The target was a transcriptional regulator from Ruminococcus, or possibly one domain of it. The binding site was a largely helical surface, where hydrophobic patches lay among charged and polar side chains.

Target sequence: MVRLKELNPEPIRQCTIIKQKGRCSPVEVESLEVEWIAVLDRFNKLNARYKVEGLPRPEFMLLHLIAKSPSGAVKISELAAALEVTTPAVSKLLKSLEEKCAVSRVSDITDRRITYITMTKAGRQLYDRALQARRRIGLSVMERIGEQAYKQLFEQMQILYQAFEDALTDQDSDI

Starting design, a 69-residue minibinder: DDEDDAMLRLYRASKAAEKAKNELEKALREVEKGGSHSEKARRRARFLRMMIHVAEIAKIVLFFLEPLQ

Computed backbone of the complex, before any changes:
Amino acid sequence: MVRLKELNPEPIRQCTIIKQKGRCSPVEVESLEVEWIAVLDRFNKLNARYKVEGLPRPEFMLLHLIAKSPSGAVKISELAAALEVTTPAVSKLLKSLEEKCAVSRVSDITDRRITYITMTKAGRQLYDRALQARRRIGLSVMERIGEQAYKQLFEQMQILYQAFEDALTDQDSDI
Amino acid sequence: DDEDDAMLRLYRASKAAEKAKNELEKALREVEKGGSHSEKARRRARFLRMMIHVAEIAKIVLFFLEPLQ
Repeated sequence: MVRLKELNPEPIRQCTIIKQKGRCSPVEVESLEVEWIAVLDRFNKLNARYKVEGLPRPEFMLLHLIAKSPSGAVKISELAAALEVTTPAVSKLLKSLEEKCAVSRVSDITDRRITYITMTKAGRQLYDRALQARRRIGLSVMERIGEQAYKQLFEQMQILYQAFEDALTDQDSDI
Repeated sequence: DDEDDAMLRLYRASKAAEKAKNELEKALREVEKGGSHSEKARRRARFLRMMIHVAEIAKIVLFFLEPLQ
């Protein structure tokens, strides 16, 4: 989890929110929640479709970890720790990458329970293409929303972070 | 070196936000399961729903910031 202190930028002036009548009813809260859920659902569906070069996000991250490894060979346990998932979850991702001929498993000669994962030549080429394509997509998104909108999003996230930090500090004031 | 890898840090943060959201949803269900209609219980539920929204927004932003690294 990203620590809140790592996201503690300079506080920004509070944005105006729309209030009706000065009273908030349970129905009004439920309506806003429904709208937010709908937006979040659209983003979750987009995330599920987010494949670059046929690589779902977790598979790309697995290749990334192998590419960054100084030795080029990484234990399954190390991959699981880095991705903060279980070793069975990593094994499922590796099966998919093996089907793409992107990785190979190599057993430790002295302890067969230790498996190292390496990237094949085809896997390296796939990773390099995926990395560049992801960067092009990111830059295209930035260009489409514009620098001003990007800065406004960053500012709103700072306000949101401050509100979250304040709520955690006031735990005893919870109603 | 995991701490120098901004892409990995953003990926982990997104996963952590999802986990936090799930824990908040569990807490909300516990408040609502209790069946209390006291003002204290209602304020607790509203707080938890707001925190769930914060966690979801954080997840979305972190997800989209990752490709820019």

The binder's first helix lay by target Met61, His64 and Leu65, while its second ran past target Trp36, Leu40, Arg57 and Phe164. All structures and binding outcomes here were predictions, with no affinity measurements behind them. Each mutant was built from and compared with the current lead, initially the starting design.

## Mutant 1: Met7Phe + Leu68Glu

Met7Phe + Leu68Glu was predicted to leave binding about unchanged. Binder Phe7 kept methionine's contacts with target Phe60, Met61 and His64 and also reached Leu131 and Arg134. Binder Leu68 had rested against target Gly138 and Met142, whereas glutamate only grazed Leu139 and Met142. The pose shifted, and gain and loss may have cancelled. Neither substitution was kept.

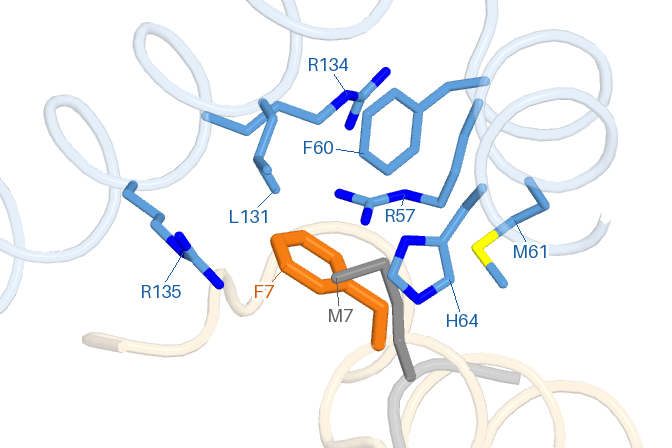
Met7Phe near target Phe60, Met61, His64, Leu131 and Arg134, with the old side chain gray, the new one orange and target residues blue. The close-ups each come from a single predicted structure, whose polar contacts are dashed; only those that persist from model to model count as bonds in the text.

## Mutant 2: Leu8Ile + Phe63Gln

For Leu8Ile + Phe63Gln, the predicted effect was neutral. In the first helix, binder Ile8 stayed against target Leu65 but traded Met61 for Lys68. In the second, binder Gln63 gave up phenylalanine's packing against target Asn47, Tyr50 and Arg57, forming a backbone hydrogen bond to Arg57 instead. The binder settled differently, and the starting design remained the current lead.

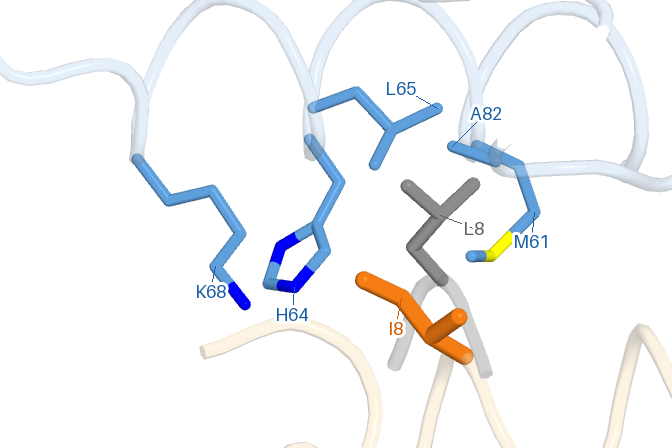
Leu8Ile beside target Met61, Leu65 and Lys68.

## Mutant 3: Asp2Phe + Phe63Ile

Asp2Phe + Phe63Ile was predicted to strengthen binding. In the binder's N-terminal loop, Asp2 had hardly reached target Ala82, but phenylalanine nestled against Leu65, Val74 and Ala82, a nonpolar patch better suited to a ring than a carboxylate. Binder Ile63 retained target Arg57 while losing Asn47 and Tyr50. The new loop contact seemed the likelier benefit, though neither substitution was tried alone. This mutant became the current lead.

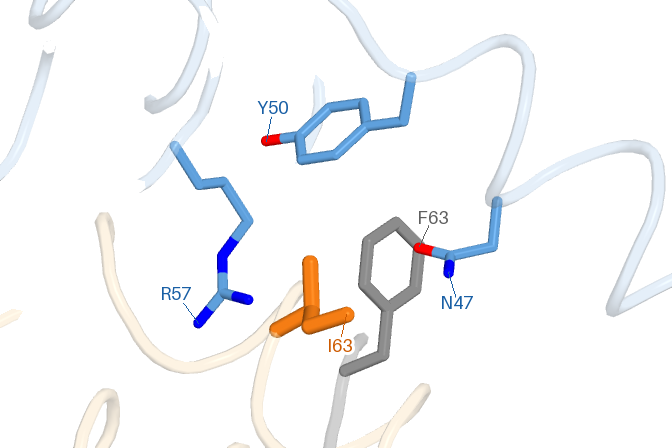
Phe63Ile with target Asn47, Tyr50 and Arg57.

## Mutant 4: Ser36Asp + His53Ile

Ser36Asp + His53Ile was predicted to be helpful. Binder loop position 36 made no lasting target contact with either side chain. In the second helix, binder His53 had touched target Ile37, while isoleucine lay against Glu33, Trp36 and Leu40. A branched hydrocarbon plausibly suited this mostly hydrophobic surface better, although an indirect effect of Ser36Asp remained possible. Binder Glu56 also gained a hydrogen bond to target Asn44. Both substitutions were carried forward.

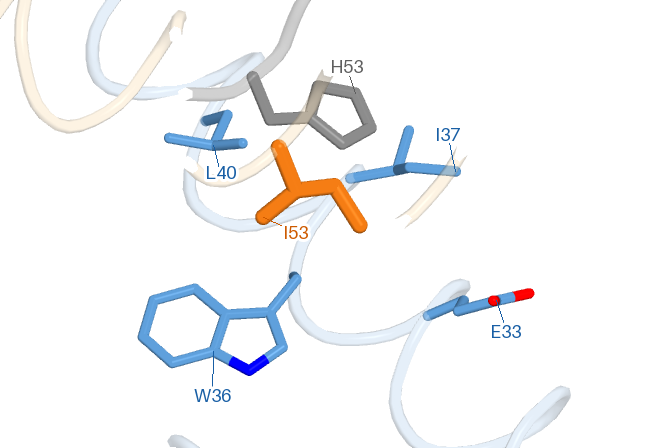
His53Ile among target Glu33, Trp36, Ile37 and Leu40.

## Mutant 5: Phe2Trp + Glu66Gln

With Phe2Trp + Glu66Gln, binding was predicted to weaken. Binder Trp2 kept phenylalanine's partners, added target Lys68 and Glu78, and hydrogen-bonded to the target Leu65 backbone. Binder Gln66 lost glutamate's salt bridge to target Arg57, instead touching Arg134 and Gly138 and making a backbone hydrogen bond to Tyr150. The lost charge may have outweighed these additions, or the larger ring may have contributed to the accompanying shift in pose. The pair was dropped.

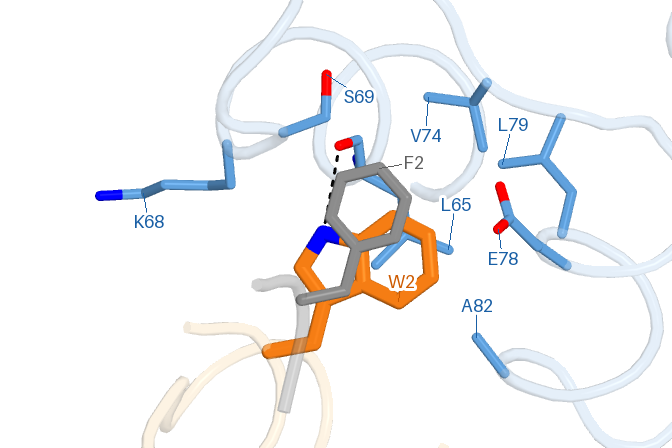
Phe2Trp near target Leu65, Lys68, Val74, Glu78 and Ala82.

## Mutant 6: Leu10Phe + Arg49Lys

Leu10Phe + Arg49Lys was predicted to be harmless. Binder Leu10 had only brushed target Arg57, and phenylalanine found no steady partner. Binder position 49 kept its positive charge and its faint contact with target Glu33. Both positions appeared peripheral, and although the pose moved, the current lead stood.

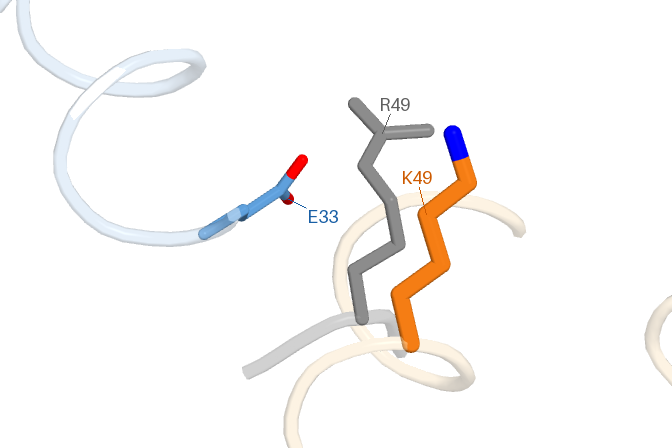
Arg49Lys and target Glu33.

## Mutant 7: Ala58Lys + Lys59Leu

Ala58Lys + Lys59Leu was predicted to weaken binding severely. In the second helix, binder Ala58 had sat against target Met157, and binder Lys59 had just reached target Asn44. The mutant could not be placed on the target with confidence, so its contacts were unknown. Forcing a charged lysine against a hydrophobic surface was one plausible cause, but the substitutions were not separated. Both were discarded.

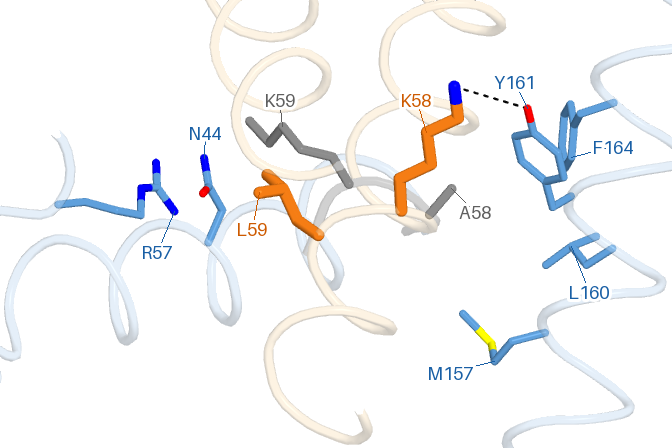
Ala58Lys + Lys59Leu with target Asn44, Met157, Leu160 and Phe164.

## Mutant 8: Asp5Leu + Leu48Val

The combination Asp5Leu + Leu48Val was predicted to be harmful. Binder Asp5, in the N-terminal loop, had leaned on target His64 and hydrogen-bonded to it. Leucine, whose side chain cannot form such a bond, touched target Lys68 instead. Binder position 48 had no regular target contact before or after, making the lost polar interaction the more apparent explanation. The current lead was retained.

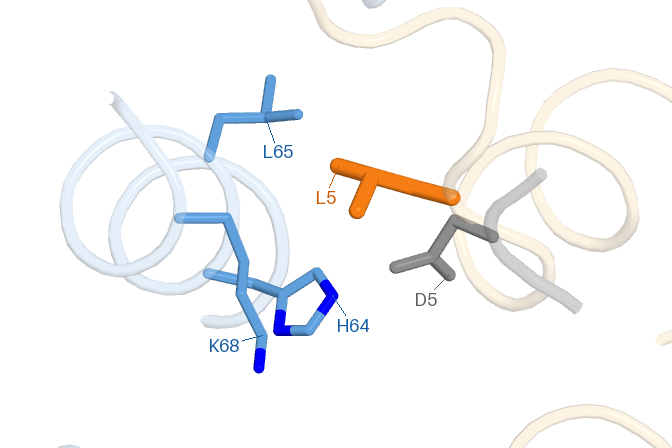
Asp5Leu near target His64, Leu65 and Lys68.

## Mutant 9: Glu56Asp + Pro67Leu

A strengthening of binding was predicted for Glu56Asp + Pro67Leu. Binder Asp56 preserved glutamate's contact with target Leu40 and hydrogen bond to Asn44, and binder Leu67 met target Arg134 as proline had. These unchanged partners did not explain the gain. Removing proline may have steadied the end of the second helix, or the shorter acid may have fitted better. Nearby, binder Lys59 gained a hydrogen bond to target Asn44, and binder Phe64 reached target Met142. This became the current lead.

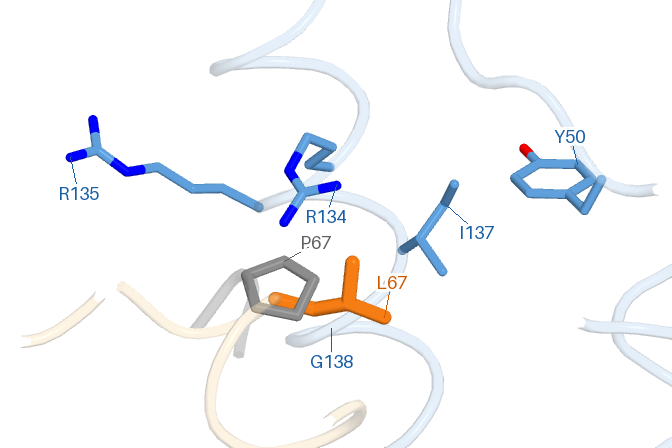
Pro67Leu beside target Arg134, Arg135 and Gly138.

## Mutant 10: Arg12Lys + Glu66Arg

Arg12Lys + Glu66Arg was predicted to weaken binding. Binder Lys12 kept arginine's salt bridge to target Glu84 but lost the contact and backbone hydrogen bond with target Ala82. Binder Glu66 had formed salt bridges with target Arg57 and Arg134, whereas arginine brought a positive charge close to both. Repulsion probably contributed, consistent with the decline when Glu66Gln removed the acid. Neither substitution was adopted.

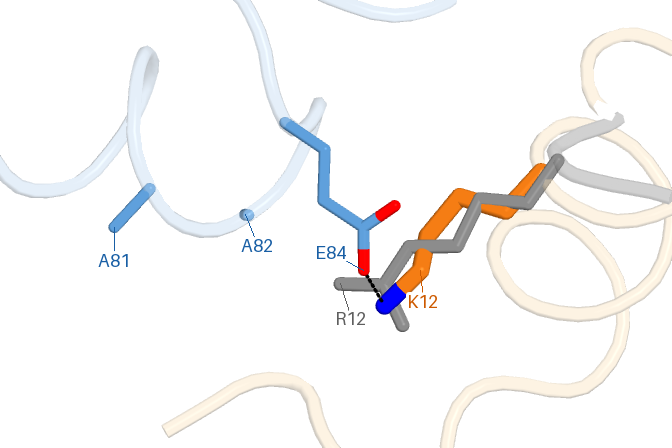
Arg12Lys with target Ala81, Ala82 and Glu84.

## Mutant 11: Val54Ile + Leu67Tyr

Val54Ile + Leu67Tyr made little difference to predicted binding. Binder Ile54 kept valine's contact with target Leu160 but lost Phe164. Binder Tyr67 extended beyond target Arg134 to Val52 and Ile137. The broader ring contact may have offset the loss, or neither mattered much. The current lead stayed in place.

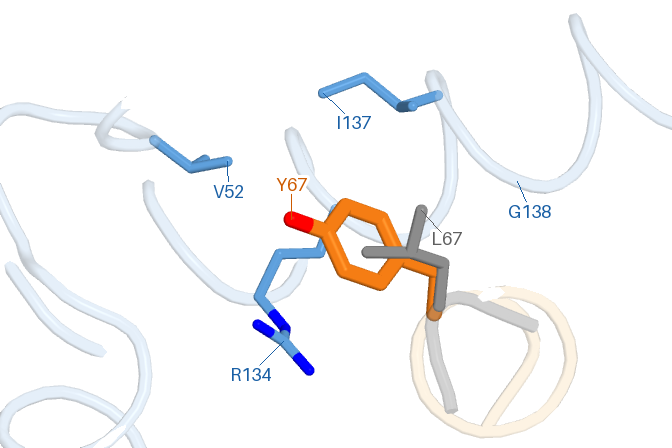
Leu67Tyr near target Val52, Arg134 and Ile137.

## Mutant 12: Lys59Thr + Leu67Phe

The prediction for Lys59Thr + Leu67Phe was essentially unchanged binding. Binder Thr59 lost lysine's hydrogen bond to target Asn44 and had no stable contact. Binder Phe67 added target Tyr50, Val52 and Ile137 to leucine's contact with Arg134. Again a ring fitted here without a net gain for the pair, which was set aside.

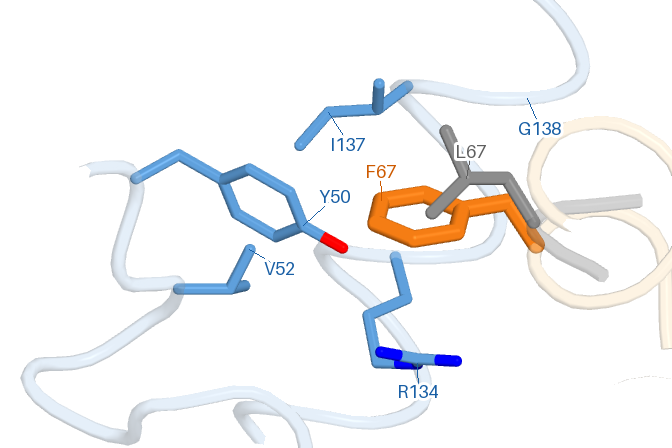
Leu67Phe among target Tyr50, Val52, Arg134 and Ile137.

## Mutant 13: Arg42Glu + Ala58Met

Arg42Glu + Ala58Met was predicted to be harmless. Binder position 42 stayed clear of the target with either charge. Binder Ala58 now only skimmed target Met157, while methionine made fuller contact. Room for this long, nonpolar side chain suggested that size alone had not caused the setback with Ala58Lys + Lys59Leu. The current lead was unchanged.

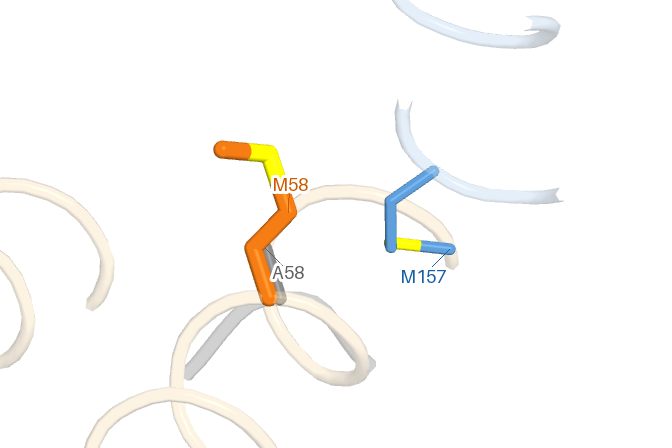
Ala58Met and target Met157.

## Mutant 14: Ile60Met + Leu67Glu

Ile60Met + Leu67Glu was predicted to be harmful. Binder Met60 touched target Leu40 and Phe43, as isoleucine had. Binder Glu67 stayed against target Arg134 and added a salt bridge, while binder Phe64 lost target Gly138. The contacts gave no clear explanation. Flexible methionine may have fitted less snugly, or position 67 may have preferred a hydrophobic side chain. The mutant was not kept.

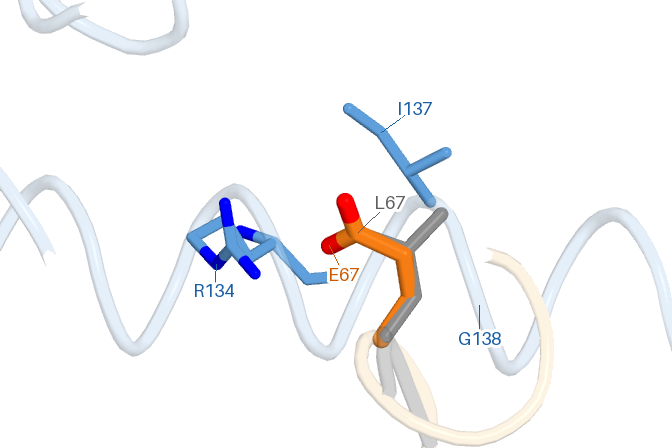
Leu67Glu beside target Arg134, Ile137 and Gly138.

## Mutant 15: Tyr11Asp + Phe64Ile

Weaker binding was predicted for Tyr11Asp + Phe64Ile. Binder Tyr11 had spanned target Arg57, Met61 and Leu83, whereas aspartate kept Met61 and formed a salt bridge with Arg57 but lost Leu83. Binder Ile64 retained target Val141 and Tyr150 but lacked phenylalanine's reach to Gly138 and Met142. The salt bridge apparently could not compensate for the lost aromatic packing, though each ring's share was unresolved. Both substitutions were rejected.

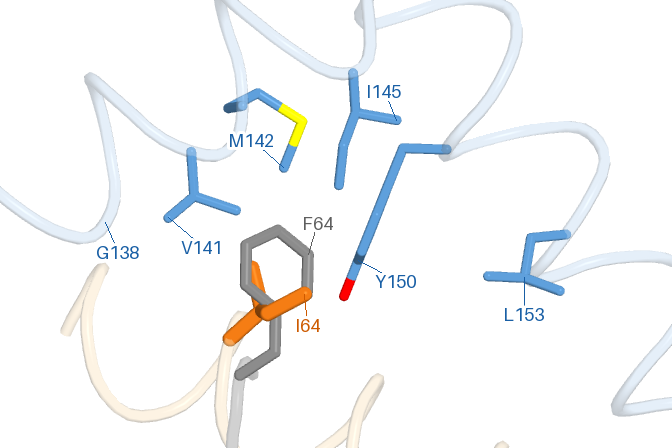
Phe64Ile with target Gly138, Val141, Met142 and Tyr150.

## The resulting design

Mutant 9 was the best overall, carrying Asp2Phe + Ser36Asp + His53Ile + Glu56Asp + Phe63Ile + Pro67Leu. It was predicted to bind far more strongly than the starting design, and its interface was modelled with confidence.

Final sequence: DFEDDAMLRLYRASKAAEKAKNELEKALREVEKGGDHSEKARRRARFLRMMIIVADIAKIVLIFLELLQ

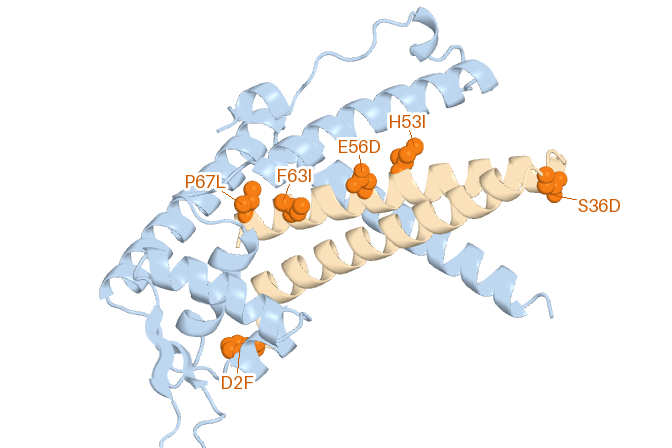
The final complex, with the target pale blue, the binder pale orange and side chains differing from the start as orange spheres.

## What this target wants from a binder

Because substitutions came in pairs, single-position preferences remained inferences. The predictions favored hydrophobic coverage along both helices and the N-terminal loop. Binder Phe2 covered target Leu65, Val74 and Ala82, while binder Met7, Leu8 and Tyr11 surrounded target Met61. Aliphatic side chains at binder positions 53, 57 and 60 lined the target's Trp36, Leu40 and Phe43 surface, and binder Val54 met target Leu160 and Phe164. Binder Phe64 lay by target Val141, Met142 and Tyr150, and position 67 accepted leucine or an aromatic ring.

The favored polar partners were binder Asp5 for target His64, binder Arg12 for target Glu84 and the Ala82 backbone, binder Asp56 for target Asn44, and binder Glu66 for target Arg57 and Arg134.

The predictions argued against removing the acid at binder position 5 or 66, shrinking the rings at 11 and 64 together, combining Ile60Met with Leu67Glu, and above all combining Ala58Lys with Lys59Leu. Extra contacts or a new salt bridge did not by themselves ensure stronger predicted binding.